Engineer: Which surface of the target does this binder cover?

Analyst: The target is a transcriptional regulator of the y4mF family, from Eubacteriales. The binder, an antibody Fv, covers a mixed patch of helix and loop. VH reaches the target's Val36 loop, the Asn48 to Ser50 loop, and helix residues Glu52 and Arg43. VL sits over Glu28 and Arg38. Every structure and binding effect discussed here is calculated; none has been measured in a laboratory.

Engineer: Here are the starting sequences; residues are numbered sequentially along each chain.
Target: MLASVKNDKVKIGDNLRIVREEKSLTQEKLAEKMDVDRQTVYRMEKGNYSMETFLVATLVLKVNLQDLLPKRYVHIEAEKSESQVDNICNEIRQMPEQDQAFVVGAMQNAKEYLEFTKKQKH
Starting binder, the first working design: VH: QVQLQESGAELVRPGASVKLSCKASGYTFNLYYMNWVKQRPGQGLEWIGNIDPGNGDTNYNQKFKDKATLTVDKSSNTAYIQLSSPTSEDSAVYYCTRDTVKNSYWGQGTTLTVSA VL: DIQLTQSPALMSASPGEKVTMTCSASSSVSNIYWYQQKPRSSPKPWIYLSSKLASGVPARFSGSGSGTSYSLTISSMEAEDAATYYCQQDYDEPLTFGGGTKLELK

Co-folded model of the target and the binder:
């Protein structure tokens, strides 16, 4: 059991490296933001880190903890997503910003129309 | 405030093992590597190695691998360097350092004199 | 091992002169750190990430360079700047320092 957890720490470290690279940060720049040395970031990305170092990294990188964890620690059921509104919001969040603005505008127009029709009953 | 307080000067005979200490305060000891640096009179600085106080892992400059042993005592926030079989070439000032990218904190240095 | 070569080993400058010293790496590094050391004192961090001034360092100091070639510059020498300056790399183990440049007041 402990050996498999050590493998998970390595995977989490690699996921941190991927996030750092996606944000176009060097190890040195991330270390500067975390107020540690570069070796600390290097070894963290190889799976050798304290909980404190890990948490500081997630705060600096602004990444959700569940996005770093191996799948076996993430317990999310497909059936738990019952709201169409939640699903649509998640889809909108995945869109490019230009498309998000368009969809939000369309939703606002629809809302205004519905408010208008309610007032016509009087 | 970060402070590294090193042990006092040592005078030893050749071959008499010696252990120097560095007491850290003002920061979380286990989160940062502790480095050791040697400076001989009139010469430059040499990195000896470092130690991760959280798990005891060490990394040595190969030049010092058979000379120096780095340890820590987490309960007292103290790092140690032990020099085996000292010779006159080991006479130097020994510094402990705790580095980040922005900040480098150095102890005041411990002078070791190895005298026949 | 990455060797750092500092030039010159010894130099003098009069007050007001521009001072430039160099640090050459035997292979490419990502950054260089600079330290100032005065007699009977531990080294003080001076420049980090090649070009950023450590806390309390006067603005007349600057650092530049990339790859294998780095420099420290004092725009106008002052008496208090007389010291030995060391460069250091942390790109690869063992961490290494340059041999130092001793700067004297003329």
């Amino acid at each position: 059991m402990l050996a498999s957890v050590k493998n998970d720490k390595v995977k989490i470290g690699d996921n941190l490296r991927i996030v750092r690279e996606e944000k176009s940060l060097t190890q040195e720049k991330l270390a500067e933001k975390m107020d540690v040395d570069r070796q600390t970031v290097y070894r963290m990305e190889k799976g050798n880190y304290s909980m404190e170092t890990f948490l500081v990294a997630t705060l600096v990188l602004k990444v959700n903890l569940q996005d770093l964890l191996p799948k076996r620690y993430v317990h999310i059921e497909a059936e738990k997503s019952e709201s169409q509104v939640d699903n649509i919001c998640n889809e909108i969040r995945q869109m490019p910003e230009q498309d998000q603005a368009f969809v939000v505008g369309a939703m606002q127009n629809a809302k205004e129309y519905l408010e208008f029709t309610k007032k016509q009953k009087h | 405030q970060v402070q590294l307080q090193e042990s006092g000067a040592e005078l030893v005979r050749p071959g008499a093992s010696v252990k120097l200490s560095c007491k850290a305060s003002g920061y979380t000891f286990n989160l940062y590597y502790m480095n050791w640096v040697k400076q001989r009179p009139g010469q430059g600085l040499e990195w000896i190695g470092n130690i991760d106080p959280g798990n005891g892992d060490t990394n040595y400059n190969q030049k010092f691998k058979d000379k120096a042993t780095l340890t820590v005592d987490k309960s007292s926030n103290t790092a140690y360097i032990q020099l085996s079989s000292p010779t006159s070439e080991d006479s130097a000032v020994y510094y402990c350092t705790r580095d980040t990218v922005k900040n480098s904190y150095w102890g005041q240095g411990t002078t070791l004199t190895v005298s026949a | 091992d990455i060797q750092l070569t500092q030039s010159p080993a010894l130099m003098s400058a009069s007050p007001g002169e521009k001072v430039t010293m160099t640090c050459s790496a035997s292979s490419s590094v990502s950054n260089i750190y600079w330290y100032q050391q005065k007699p009977r004192s531990s080294p003080k961090p001076w420049i980090y990430l090649s070009s950023k001034l450590a806390s309390g360092v006067p603005a007349r100091f600057s650092g530049s360079g990339s790859g294998t070639s780095y420099s420290l510059t004092i725009s106008s020498m002052e008496a208090e700047d007389a010291a030995t300056y060391y460069c250091q790399q942390d790109y690869d183990e063992p961490l290494t320092f340059g041999g130092g440049t001793k700067l004297e007041l003329k």

Engineer: Start with L49I in CDR-L2 of VL. Where does this mutant stand relative to the working design in binding the target?

Analyst: Behind it, by prediction, so the working design stays. Leu49 packs on the target's Glu28. Ile49 is not placed reliably by the model, so the contacts can't explain the loss. Perhaps the spot is sensitive to side-chain shape, since the two residues are equally greasy.

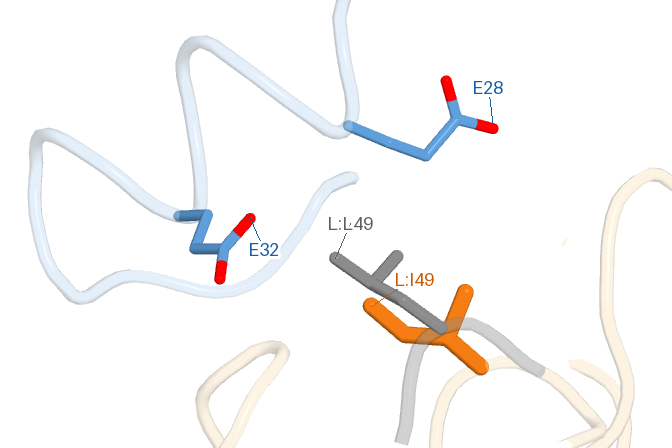
Close-up of L49I in VL: old side chain gray, new one orange, target Glu28 and Glu32 blue. Dashes in these pictures mark polar contacts in a single prediction; the description keeps to bonds found in a majority of the models.

Engineer: Now Y32H, in CDR-H1 of VH. Real talk, is it bad news for binding?

Analyst: No, good news: predicted binding rises, and His32 joins the working design. Tyr32 and His32 both pack on the target's Val36. The differences are nearby in VH: Asn30 now packs on Glu52, Leu31 on Val36, and Asn55 hydrogen-bonds to the backbone of Tyr49. Possibly the smaller ring, still aromatic, gives its neighbors room.

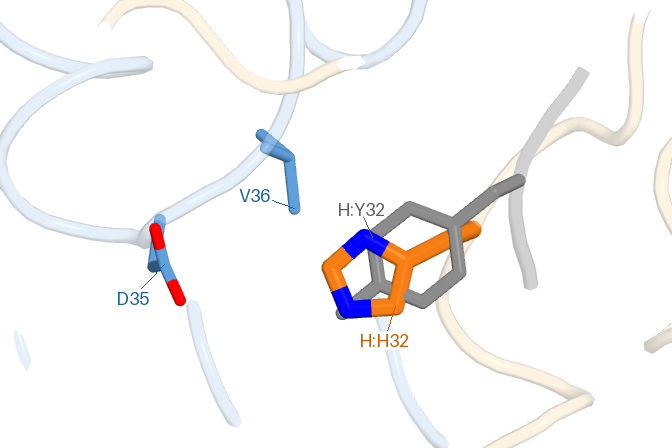
Close-up of Y32H in VH, with target Asp35 and Val36.

Engineer: Imagine a mutant that differs from the working design only by G54Y, in CDR-H2 of VH. How does its affinity compare?

Analyst: Lower predicted affinity, so Gly54 stays. Gly54 has only slight contact with the target's Ser50, while Tyr54 packs against it. VL Lys52 also gains a salt bridge with Glu32. Against that, VH Asn30 loses its hydrogen bond and packing on Glu52, and VH Leu31 its packing on Val56. A bulky ring may cost more in disturbed neighbors than it earns on a small serine.

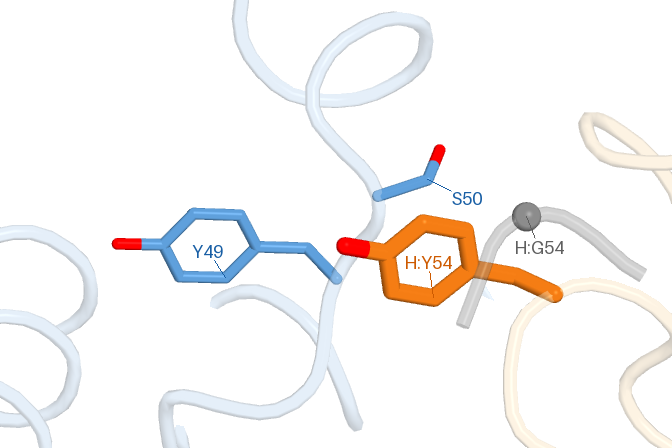
Close-up of G54Y in VH, with target Tyr49 and Ser50.

Engineer: Would E93L, in CDR-L3 of VL, leave the mutant binding any differently from the working design?

Analyst: Yes, more strongly, by prediction, and Leu93 is carried forward. Glu93 forms a salt bridge with the target's Arg43; Leu93 packs on Gln39 instead. Arg43 is not left without an acidic partner, because VH Asp57 now pairs with it. VH Asn55 trades its bond to the Tyr49 backbone for one to Asn48, and VL Asn31 gains one to Glu28. The likely benefit is greasy packing gained while Arg43's charge stays answered.

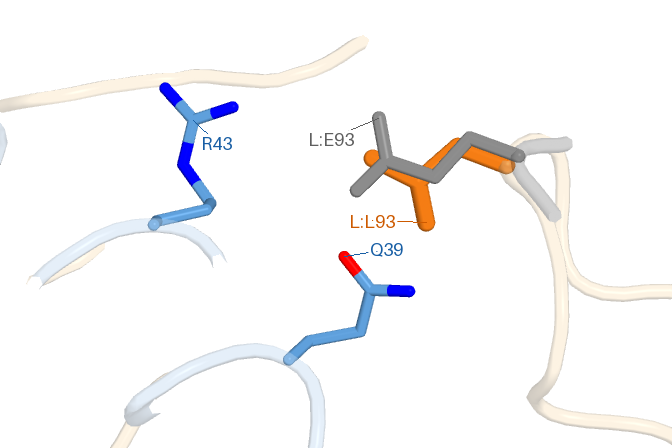
Close-up of E93L in VL, with target Gln39 and Arg43.

Engineer: Next is Y33Q, in CDR-H1 of VH. Keep this mutant or drop it?

Analyst: Drop it; predicted binding suffers. Tyr33 packs on the target's Thr40 and Arg43 and hydrogen-bonds to Arg43. Gln33 keeps the bond and some packing on Arg43 but loses Thr40. VH Asp57 and Asn59 also let go of Arg43. Glutamine is polar enough for the bond but lacks the broad aromatic face, which probably matters here.

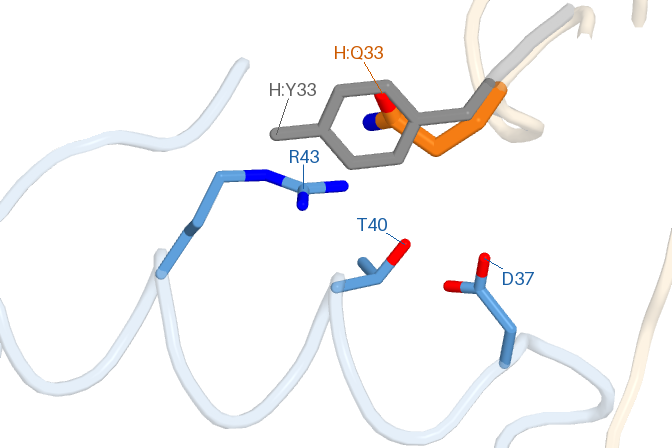
Close-up of Y33Q in VH, with target Asp37, Thr40 and Arg43.

Engineer: Take D52N, in CDR-H2 of VH. Where does it stand against the working design?

Analyst: Level with it, by prediction, so Asp52 stays. Asp52 only grazes the target's Ser50, and Asn52 only grazes Ser50 and Thr53. VH Asn55 picks up a bond to the Tyr49 backbone and packing on Ser50, yet no overall gain is predicted. A side chain with so little contact probably has little leverage.

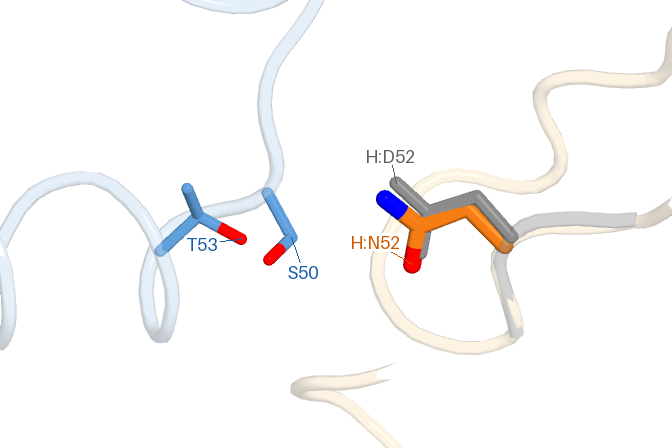
Close-up of D52N in VH, with target Ser50 and Thr53.

Engineer: Real talk, is D99N, in CDR-H3 of VH, bad news for binding?

Analyst: No, good news: binding is predicted to rise, and Asn99 enters the working design. Before and after, residue 99 lies near the target's Val36 and Asp37 without firm contact. Removing a negative charge close to Asp37 plausibly eases repulsion. VH Asn55 also regains its bond to the Tyr49 backbone and packs on Ser50.

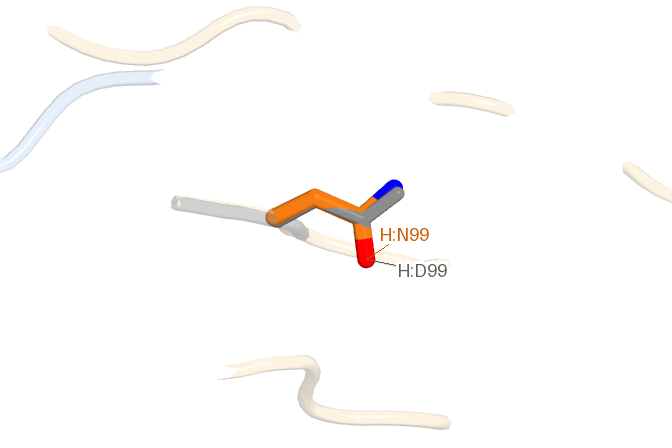
Close-up of D99N in VH; no target residue is close enough to be drawn.

Engineer: Back to position 52 of VH. If D52A is the only difference from the working design, how does affinity compare?

Analyst: Comparable, roughly unchanged in the predictions; Asp52 stays. Its slight touch on the target's Ser50 disappears, and Ala52 makes no lasting contact. A few bonds elsewhere drop out, including VH Tyr33 to Arg43, while VH Asn55 packs on Tyr49. With Asn also neutral here, the position looks tolerant.

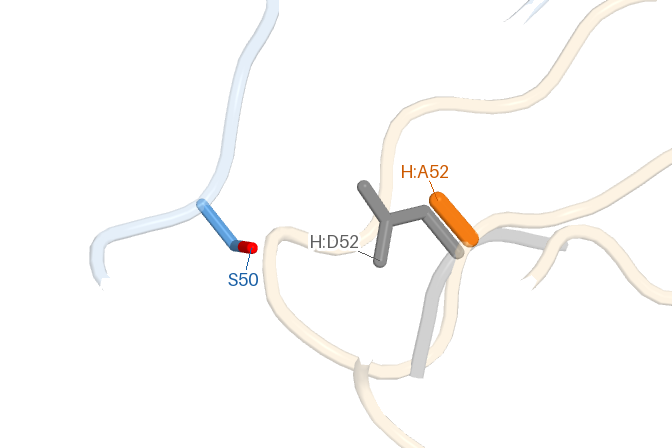
Close-up of D52A in VH, with target Ser50.

Engineer: Does N55D, in CDR-H2 of VH, make the mutant bind any differently?

Analyst: Yes, far more weakly, by prediction, so Asn55 stays. Asn55 hydrogen-bonds to the target's Asn48 and to the backbone of Tyr49, and packs on Ser50. Asp55 keeps only the packing, and VH Asp57 loses its contacts with Asn48. The two side chains are nearly the same size, so the likely culprit is swapping a neutral amide for a charged acid.

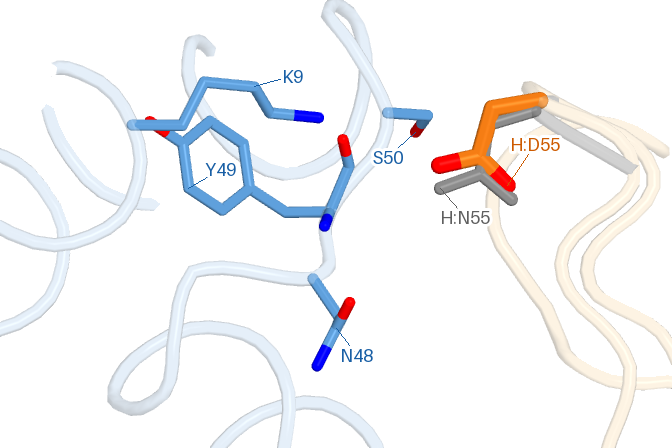
Close-up of N55D in VH, with target Lys9, Asn48, Tyr49 and Ser50.

Engineer: D57Q, also in CDR-H2 of VH: keep or drop?

Analyst: Either way; predicted binding doesn't shift, and Asp57 stays by default. Asp57 has a salt bridge with the target's Arg43, plus a hydrogen bond to and packing on Asn48. Gln57 keeps only the packing. Losing a salt bridge at no predicted cost suggests that this one, perhaps exposed to water, contributes little.

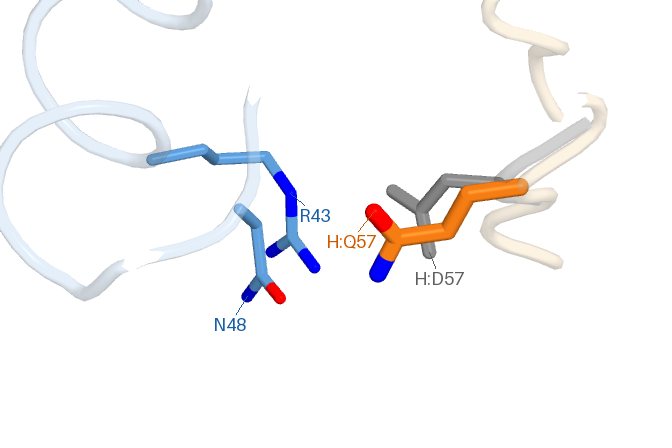
Close-up of D57Q in VH, with target Arg43 and Asn48.

Engineer: Return to VL position 49, with L49K. Where does that mutant stand?

Analyst: Behind the working design, by prediction; Leu49 stays. Leu49's packing on the target's Glu28 gives way to a salt bridge between Lys49 and Glu32. VL Ser30 loses its bond to Glu28, and VH His32 its bond to the Asp35 backbone. The new charge pair apparently doesn't repay the lost packing and bonds.

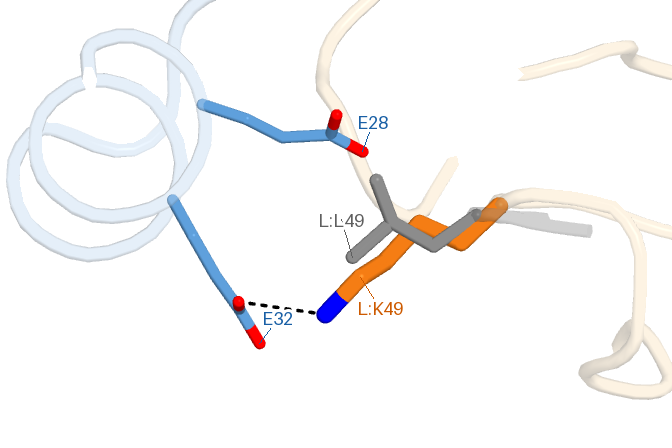
Close-up of L49K in VL, with target Glu28 and Glu32.

Engineer: And D57N in VH, real talk, bad news?

Analyst: No, it's neutral news in the predictions, and Asp57 stays. Asn57 keeps the hydrogen bond and packing on the target's Asn48 but gives up the salt bridge with Arg43. VH Tyr33 also loses its bond to Arg43. As with Gln57, the negative charge seems dispensable.

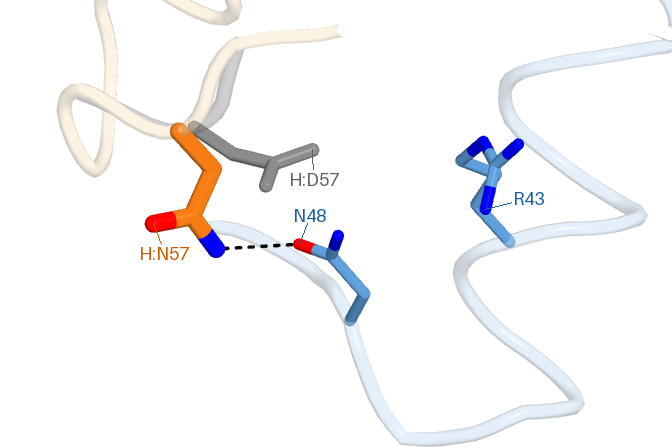
Close-up of D57N in VH, with target Arg43 and Asn48.

Engineer: Imagine the working design with only N99Y, in CDR-H3 of VH. How does affinity compare?

Analyst: Lower predicted affinity, so Asn99 stays. Asn99 only skims the target's Val36 and Asp37; Tyr99 packs on Asp37, and VH Thr100 gains a bond to Asp35. More contact with weaker predicted binding means the contacts don't explain the result. Tyrosine's bulk may fit poorly here.

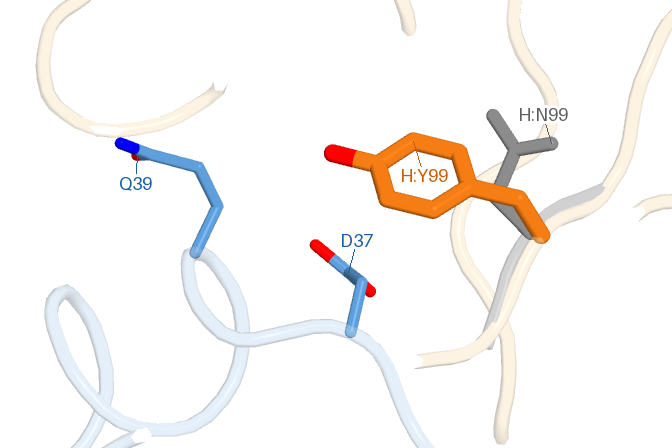
Close-up of N99Y in VH, with target Asp37 and Gln39.

Engineer: Would N55R in VH leave binding any different?

Analyst: Yes, weaker, by prediction; Asn55 stays. Arg55 packs on the target's Asn48, Tyr49 and Ser50, but both of Asn55's hydrogen bonds are gone, and its positive charge sits close to Lys9. Lost bonds and like-charge repulsion are the probable reasons.

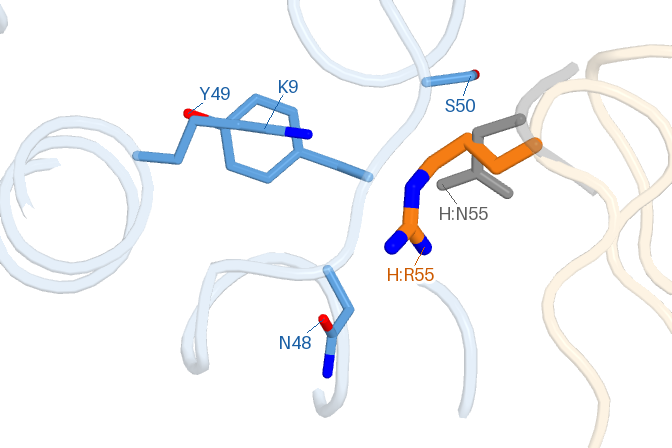
Close-up of N55R in VH, with target Lys9, Asn48, Tyr49 and Ser50.

Engineer: N99R in VH: keep or drop?

Analyst: Either way; predicted binding doesn't shift, and Asn99 stays. Arg99 turns a glancing contact into a salt bridge with the target's Asp37. The cost of ordering a long, flexible side chain may cancel that gain.

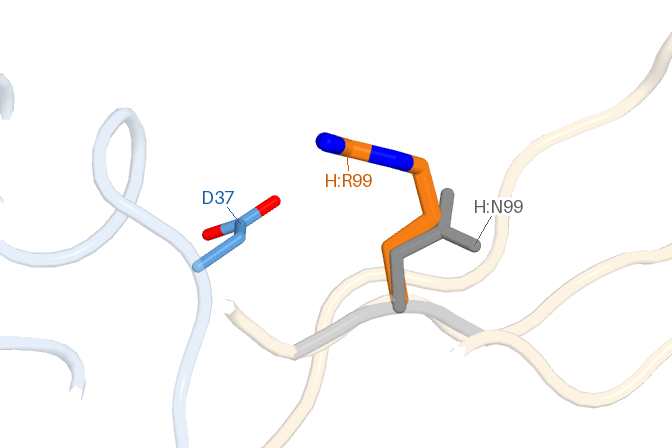
Close-up of N99R in VH, with target Asp37.

Engineer: Now H32V, in CDR-H1 of VH. Where does this mutant stand?

Analyst: Far behind the working design, by prediction; His32 stays. His32 hydrogen-bonds to the backbone of the target's Asp35 and packs on Val36. Val32 merely brushes Asp35. VH Arg98 and Thr100 gain polar contacts with Asp35, but these evidently don't compensate. Valine has neither the ring nor the polar group, which probably explains the drop.

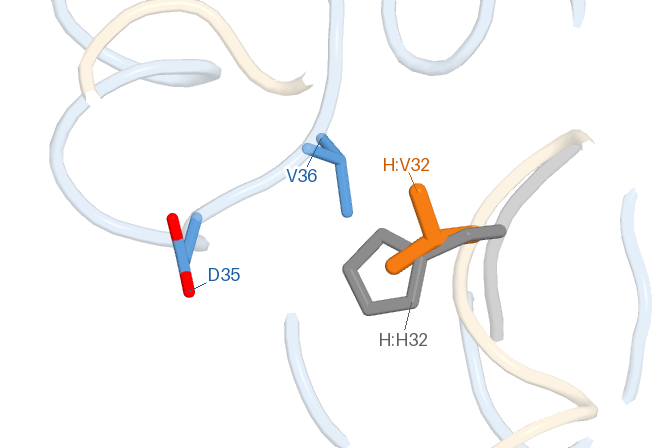
Close-up of H32V in VH, with target Asp35 and Val36.

Engineer: So which design finishes best?

Analyst: The one carrying Y32H and D99N in VH and E93L in VL. It is predicted to bind far better than the start.
Final binder: VH: QVQLQESGAELVRPGASVKLSCKASGYTFNLHYMNWVKQRPGQGLEWIGNIDPGNGDTNYNQKFKDKATLTVDKSSNTAYIQLSSPTSEDSAVYYCTRNTVKNSYWGQGTTLTVSA VL: DIQLTQSPALMSASPGEKVTMTCSASSSVSNIYWYQQKPRSSPKPWIYLSSKLASGVPARFSGSGSGTSYSLTISSMEAEDAATYYCQQDYDLPLTFGGGTKLELK

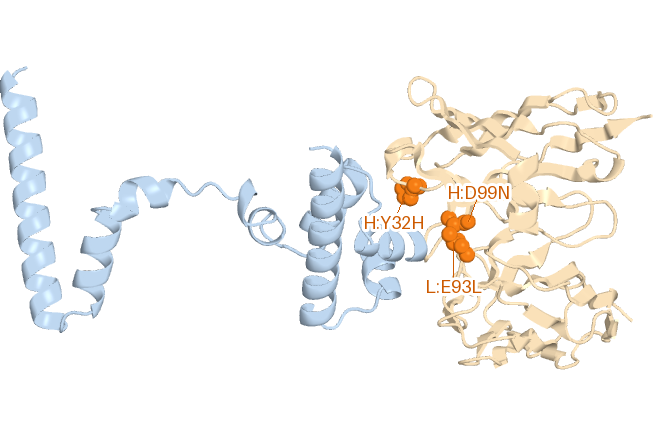
The whole final complex, target pale blue and binder pale orange, with side chains that differ from the start as orange spheres.

Engineer: What does this target want from a binder?

Analyst: The predictions favor a small, polar aromatic at VH 32, where histidine beats tyrosine and valine fails, against the target's Asp35 and Val36. They favor tyrosine over glutamine at VH 33, to cover Thr40 and Arg43. VH 55 wants a neutral amide that can bond with the Asn48 and Tyr49 stretch; either charge hurts there. In VL, leucine suits position 49 beside Glu28 better than isoleucine or lysine, and leucine beats glutamate at 93 beside Gln39.

Engineer: And what should be avoided?

Analyst: Bulk at VH 54, and a negative charge or a tyrosine at VH 99, near Asp37; asparagine or arginine serves equally well there. VH 52 and 57 tolerate the substitutions tried, so they offer freedom rather than affinity. VH Leu31 and residues 100 to 102, with VL Asp90 and Tyr91, also line the modelled interface, but no change tests them. The broader lesson is that an added salt bridge or extra packing doesn't guarantee stronger predicted binding; what the change costs its neighbors may count as much.